The binder covers a stretch of β-sheet on its target, a bacterial mannose-6-phosphate isomerase type II C-terminal domain-containing protein. Valines, isoleucines, a leucine and a phenylalanine make this surface largely hydrophobic, while the loops at its edges carry serines and acidic residues. Two helices of a 63-residue minibinder lie across it.

Target sequence: MEKEMEKDVRPWGNFVVLGSFISSDGTQVVIKKITVNPGARLSLQSHQKRAENWVRVAGRGLAEVDGREVILKEGQSVFVPVGIKHRLTNTSSKEELVIIEVATGDFDESDIERFADDYGRLD

Starting binder sequence: NNYQLKEFKEASEKIKKIFRKYGLTKKVFKAVLDIAKELALRNDDDPEARKEYDEAMEKIMNQ

Computed backbone of the complex, before any changes:
Amino acid sequence: MEKEMEKDVRPWGNFVVLGSFISSDGTQVVIKKITVNPGARLSLQSHQKRAENWVRVAGRGLAEVDGREVILKEGQSVFVPVGIKHRLTNTSSKEELVIIEVATGDFDESDIERFADDYGRLD
Amino acid sequence: NNYQLKEFKEASEKIKKIFRKYGLTKKVFKAVLDIAKELALRNDDDPEARKEYDEAMEKIMNQ
């Protein structure tokens, strides 16, 4: 019996892992649904071992990638290379921003460097 | 391999459910699945592996 997918709750919203598998060259692929609360944004962060692709599903927002801002258009993918500073921002004060993230690489919980965070999670 | 394809199919069904909820076009759904497929097949030049993923996508896209 399949249950509802488990949410991983964060101060800015939540994510749900939709699937995970190994590519032919042995790297992992992880697909997430990311939901960002109205007016919230993720930390400005980088990962040394994985890259990400973002596709907006609902709402309005912008992506910061390598110091450049990209307005998220429905169906447009945004690529975040390994090691590059990035952040998702929900630019609506009323609606959730929903993104599908397709990421690949070596997934390690400690593989995160935060450069700015509205919630005090800088180390 | 069969485990990897099974996981791709399961993830694709979950993504499809999201797309139905938000009324997204078939074009956007395919774009997401194409990204996942190409990553799954990265550095794999076996035409049978690609055929299996293409067939799985076609079924999911058209059901």

All structures and binding outcomes described here are computed, and none is measured. Each step makes substitutions in the incumbent, the best binder so far, and is judged against it.

## Step 1: p.Phe19Leu

Phe19, in the binder's first helix, only grazes target Val57. Replacing it with leucine is predicted to boost binding, and the variant becomes the incumbent. Leu19 rests against Val57, and binder Thr25 and Lys27 gain hydrogen bonds to target Glu74. A branched aliphatic side chain probably fits beside the valine better than a rigid ring does.

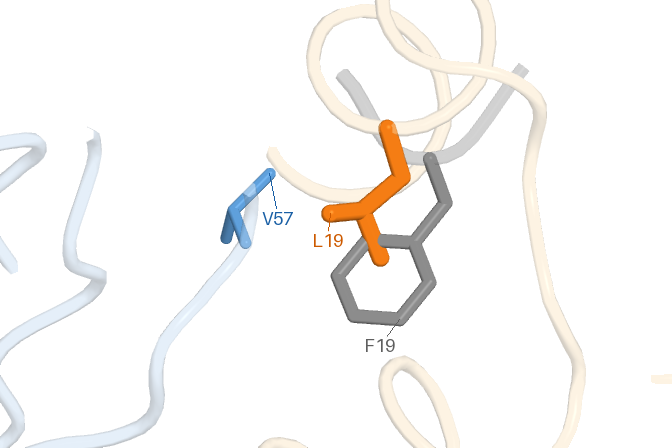
The p.Phe19Leu site, with the old side chain in gray, the new one in orange and target Val57 in blue. In every panel, a dashed line is a polar contact in that particular model; the text counts only contacts that most of the models share.

## Step 2: p.Leu19Glu + p.Tyr22Arg

Binder Leu19 touches target Val57, and Tyr22 covers target Val57, Ala58 and Val98. With both replaced, computed binding goes down and the incumbent stays. Glu19 holds no lasting contact, while Arg22 instead hydrogen-bonds to the backbone of target Val17 and Leu18. Uncovering the hydrophobic patch is the likely cost, though the two effects cannot be separated.

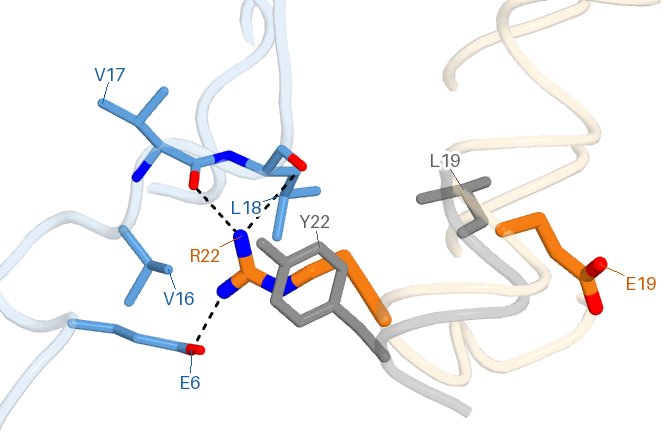
The p.Leu19Glu + p.Tyr22Arg sites with target Glu6, Val16, Val17 and Leu18, the old binder overlaid on the new pose.

## Step 3: p.Lys14Glu

Binder Lys14 lies along target Met5 and Leu18 and hydrogen-bonds to the Leu18 backbone. Glutamate here is disfavored by the calculation and is not kept. It only brushes those residues, probably because it lacks both lysine's reach and its ability to donate a hydrogen bond.

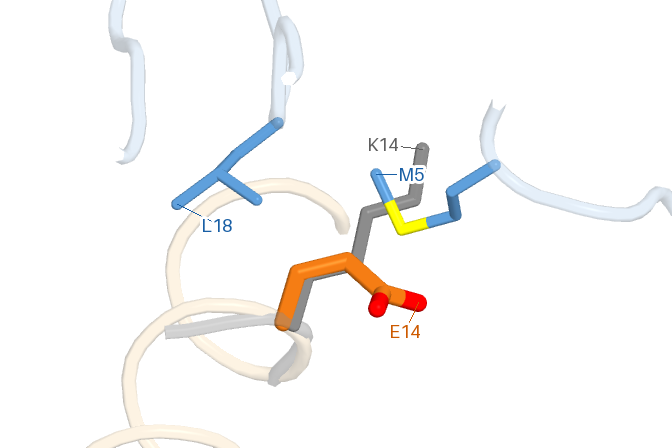
The p.Lys14Glu site beside target Met5 and Leu18.

## Step 4: p.Tyr22Leu

Tyr22, late in the binder's first helix, spans target Val57, Ala58 and Val98. The leucine variant is a poorer predicted binder and is dropped. Leu22 retains only Val57, suggesting that hydrophobicity alone is not enough and that the ring's breadth matters.

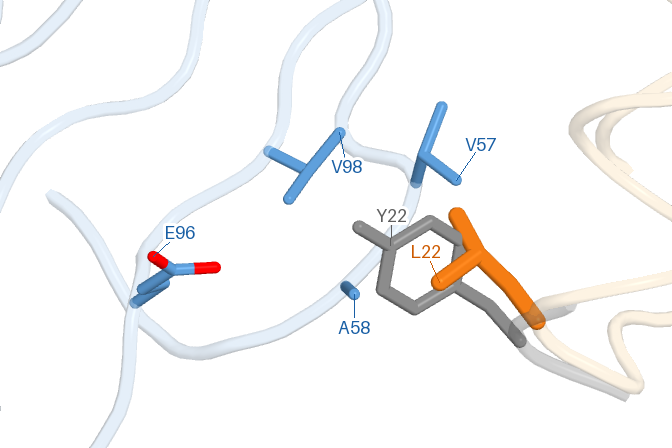
The p.Tyr22Leu site with target Val57, Ala58, Glu96 and Val98.

## Step 5: p.Ala11Lys + p.Tyr22Gly

Binder Ala11 sits just within reach of target Leu18, Gly19 and Ile31, while Tyr22 covers the patch around target Val57. Computed binding goes down sharply, and the incumbent stands. Lys11 forms a salt bridge with target Glu4 and a hydrogen bond to the target Ser20 backbone, but Gly22 leaves the patch, and binder Gln4 and Lys14 lose their bonds to the target backbone. Removing the ring probably contributes, as in step 4, and glycine may also loosen the helix.

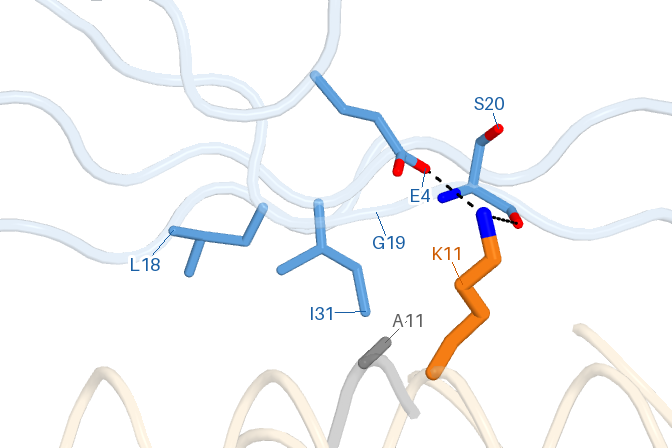
The p.Ala11Lys site with target Glu4, Leu18, Gly19, Ser20 and Ile31.

## Step 6: p.Tyr3Glu + p.Val28Glu

Binder Tyr3 has no persistent partner, and Val28, in the second helix, leans on target Glu74. This variant is expected to be a much weaker binder and is discarded. Glu3 finds no partner either, while Glu28 puts its negative charge beside that of Glu74. Repulsion is a plausible cause, although Glu3 may share the blame.

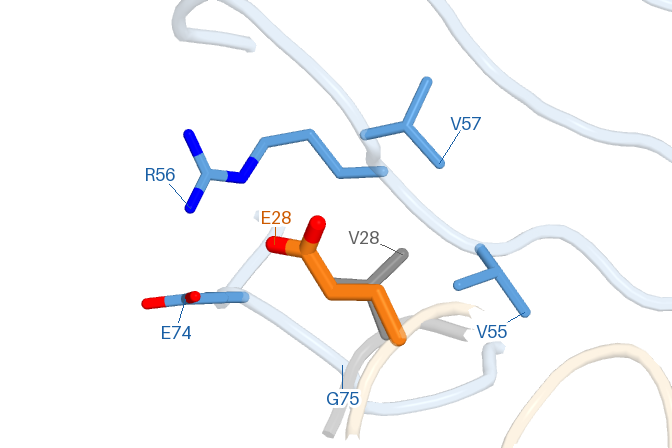
The p.Val28Glu site with target Val55, Arg56, Val57, Glu74 and Gly75.

## Step 7: p.Ala36Ile + p.Asp44Ala

Ala36, in the binder's second helix, scarcely reaches target Phe21, Ile31 and Val102, and binder loop residue Asp44 rests on target Ser24. The pair is favored by the calculation and is carried forward. Ile36 engages all three hydrophobic residues, while Ala44 largely withdraws from Ser24, which binder Tyr3 now touches. Filling a hydrophobic gap is a likely explanation, but neither substitution is tested alone.

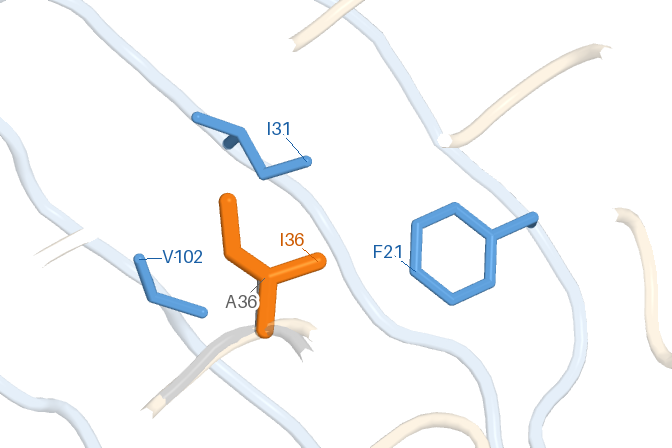
The p.Ala36Ile site with target Phe21, Ile31 and Val102.

## Step 8: p.Ile15Lys

Binder Ile15 makes only light contact with target Leu18 and Ile31. Lysine is predicted to diminish binding greatly and is rejected. The variant cannot be placed reliably on the target, so its contacts are unknown. A charge may be poorly tolerated so close to the hydrophobic sheet.

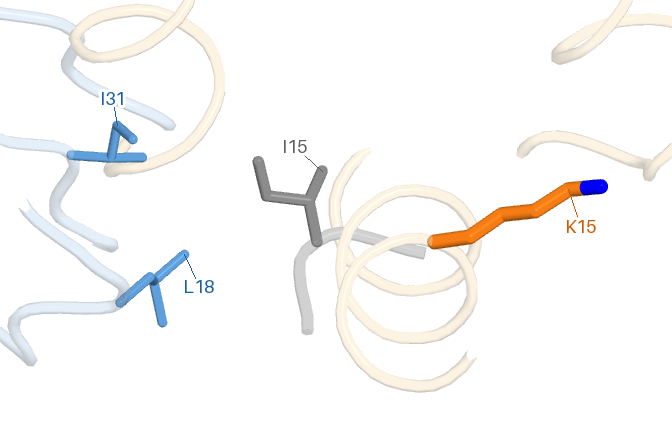
The p.Ile15Lys site with target Leu18 and Ile31, the variant overlaid on the earlier design's pose.

## Step 9: p.Asn2Glu + p.Ile15Val

Binder Asn2 has no regular contact with the target, and Ile15 skims target Leu18 and Ile31. The result is a poorer predicted binder, so the incumbent remains. Glu2 stays unengaged and Val15 skims the same pair, so the contacts do not explain the decline.

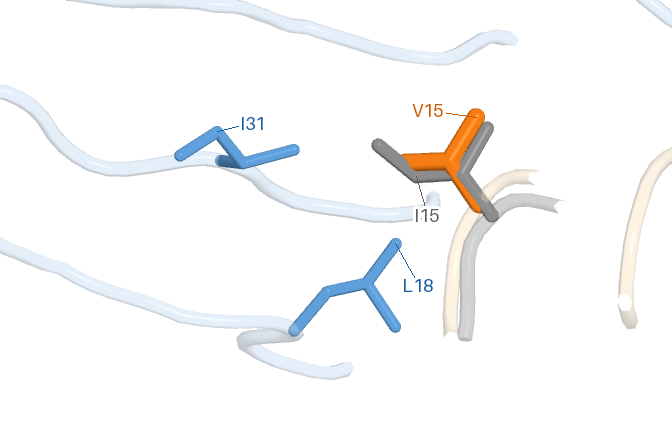
The p.Ile15Val site beside target Leu18 and Ile31.

## Step 10: p.Lys27Arg + p.Ala44Glu

Binder Lys27 lies over target Gly75, and Ala44 hardly meets target Ser24. Computed binding is essentially unchanged, and neither substitution is adopted. Arg27 keeps the Gly75 contact and Glu44 hydrogen-bonds to Ser24, but binder Tyr3 and Arg42 lose their hold on that serine. The gains and losses may cancel.

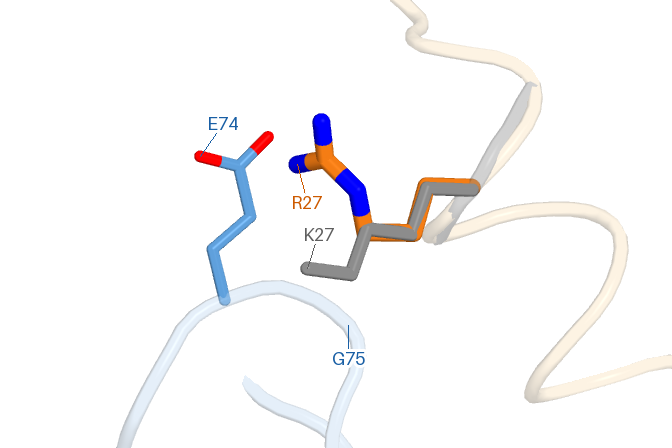
The p.Lys27Arg site with target Glu74 and Gly75.

## Step 11: p.Leu19Tyr + p.Arg42Trp

Binder Leu19 contacts target Val57. Arg42, in the loop after the second helix, forms a salt bridge with target Asp25 and hydrogen-bonds to target Ser24, Thr27 and Thr104. The pair is strongly disfavored by the calculation and is dropped. Tyr19 loses Val57, echoing phenylalanine's poor fit. Trp42 stays against Asp25 and keeps its backbone bond to Ser24, but gives up the salt bridge and the threonine bonds. Either substitution could account for the fall.

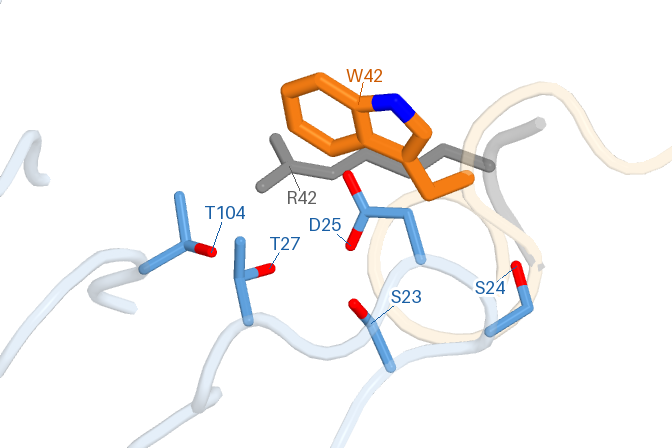
The p.Arg42Trp site with target Ser23, Ser24, Asp25, Thr27 and Thr104.

## Step 12: p.Leu39Ala

Leu39, late in the binder's second helix, touches target Val29 and Thr104. With alanine, computed binding stays about level, and the incumbent is retained. Ala39 still meets Val29 but no longer Thr104, which suggests that leucine's extra bulk adds little.

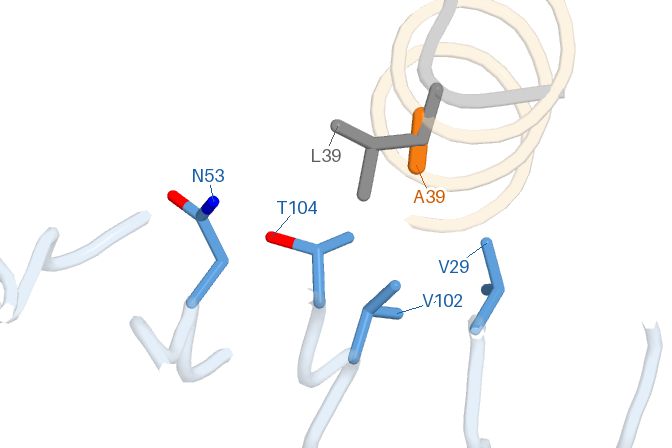
The p.Leu39Ala site with target Val29, Asn53, Val102 and Thr104.

## Step 13: p.Gln4Glu + p.Lys27Glu

Binder Gln4 sits against target Phe21, and Lys27 against target Gly75. Together the substitutions are predicted to diminish binding, and they are not kept. Glu4 retains Phe21 and adds contact with target Ile22, including a bond to its backbone, whereas Glu27 disengages. Repulsion between Glu27 and nearby target Glu74 is one possible reason.

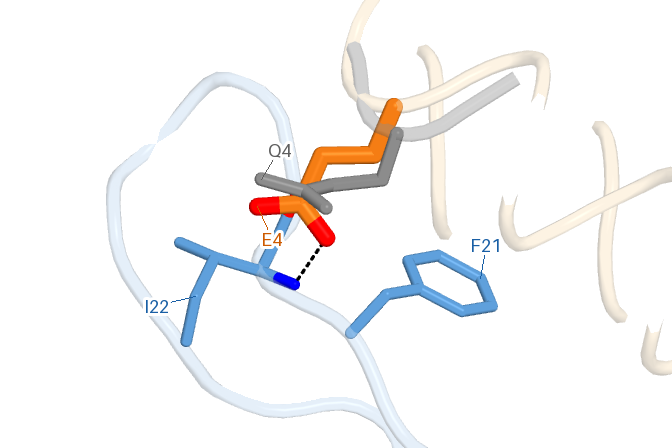
The p.Gln4Glu site with target Phe21 and Ile22.

## Step 14: p.Tyr3Glu

Since step 7, binder Tyr3 lies against target Ser24. The glutamate variant is expected to be a weaker binder and is set aside. Glu3 has no stable contact, and binder Arg42 loses its hydrogen bonds to target Ser24 and Thr27. The tyrosine may help steady this end of the interface, where target Asp25 could also make another acid unwelcome.

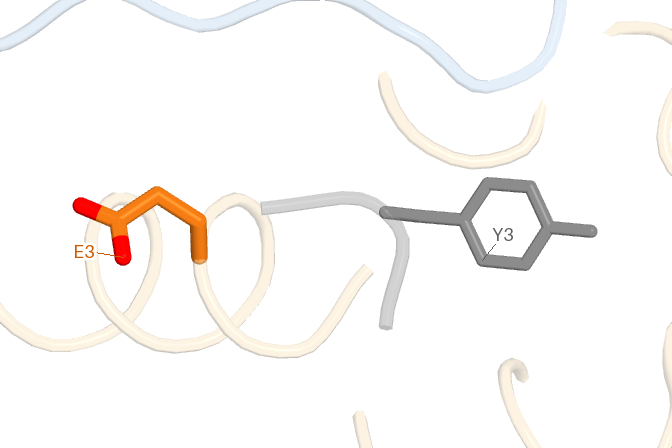
The p.Tyr3Glu site, with the old binder overlaid on the new pose and no target residue near enough to draw.

## Step 15: p.Leu39Lys + p.Ala40Tyr

Binder Leu39 meets target Val29 and Thr104, while Ala40 nestles against target Phe21 and shares a backbone-to-backbone hydrogen bond with target Ser24. Computed binding goes down steeply, leaving the incumbent in place. Lys39 touches target Val102 and hydrogen-bonds to Thr104. Tyr40 keeps Phe21 but loses the backbone bond, and binder Ile36 parts from Phe21 and Val102. One or both of the longer side chains probably prop the helix away from the sheet.

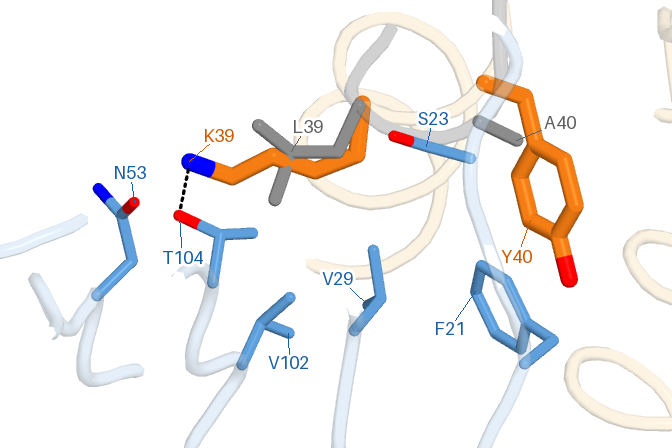
The p.Leu39Lys + p.Ala40Tyr sites with target Phe21, Ser23, Val29, Asn53, Val102 and Thr104.

## Step 16: p.Thr25Ser + p.Ala31Leu

Thr25, in the loop between the binder's helices, hydrogen-bonds to target Glu74, and binder Ala31 only just reaches target Gly75. The variant is a better predicted binder and becomes the incumbent. Ser25 preserves the hydrogen bond, while Leu31 extends across target Val55, Gly75 and Gln76. The added coverage is a plausible source of the gain, though the two substitutions are not separated.

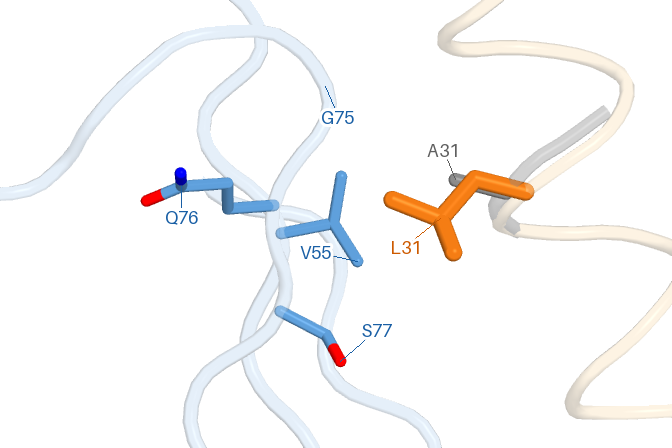
The p.Ala31Leu site with target Val55, Gly75, Gln76 and Ser77.

## Step 17: p.Lys14Tyr + p.Leu41Tyr

Binder Lys14 contacts target Met5 and Leu18 and bonds to the latter's backbone, while Leu41 brushes target Ser24. This combination is heavily disfavored by the calculation and is not adopted. Tyr14 keeps only Met5, and the backbone of Tyr41 hydrogen-bonds to Ser24. Losing the grip on Leu18 would agree with step 3, although Tyr41 may contribute too.

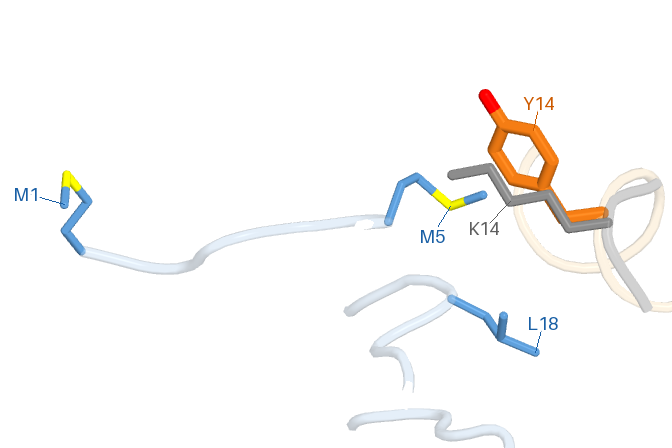
The p.Lys14Tyr site with target Met1, Met5 and Leu18.

## The resulting design

The best design overall is the incumbent from step 16, carrying p.Phe19Leu + p.Thr25Ser + p.Ala31Leu + p.Ala36Ile + p.Asp44Ala. It is expected to be a much stronger binder than the starting design, and its interface is modelled with confidence.

Final binder sequence: NNYQLKEFKEASEKIKKILRKYGLSKKVFKLVLDIIKELALRNADDPEARKEYDEAMEKIMNQ

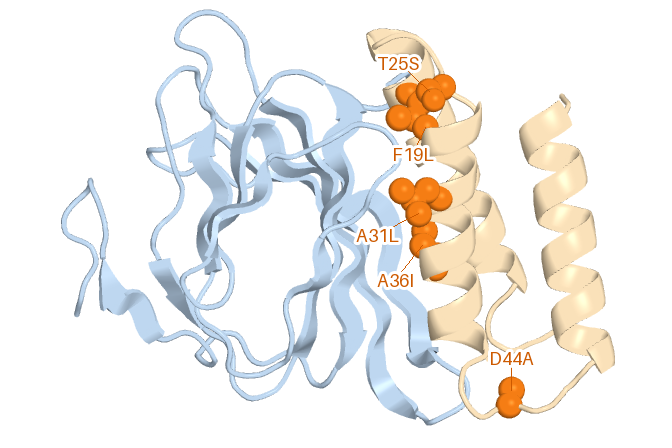
The whole final complex, with the target in pale blue, the binder in pale orange and the side chains that differ from the start as orange spheres.

## What this target wants

The predictions favor hydrophobic side chains sized to fit the sheet. Near target Val57, that means leucine at binder position 19, in preference to a ring or an acid, and the broad ring of tyrosine at 22. They also favor Ile36 against target Phe21, Ile31 and Val102, and Leu31 over target Val55 and the adjacent loop, although each arrives with a companion substitution. Binder Ile15 is worth keeping despite its light contact.

At the edges, the favored designs keep specific polar links: binder Lys14 to the target Leu18 backbone, binder Arg42 to target Asp25, Thr27 and Thr104, a hydroxyl at binder position 25 to target Glu74, and the backbone of a small residue at 40 to target Ser24. Binder Tyr3 is preferred to glutamate. Alanine at 39 appears tolerated, as does arginine at 27 together with glutamate at 44.

The calculation disfavors variants that put charges on the hydrophobic face, acids at binder positions 27 or 28 near target Glu74, or longer side chains at 39 and 40 together. Much of this evidence comes from paired substitutions, so it is firmest for binder positions 3, 14, 15, 19, 22 and 39, where single changes are compared.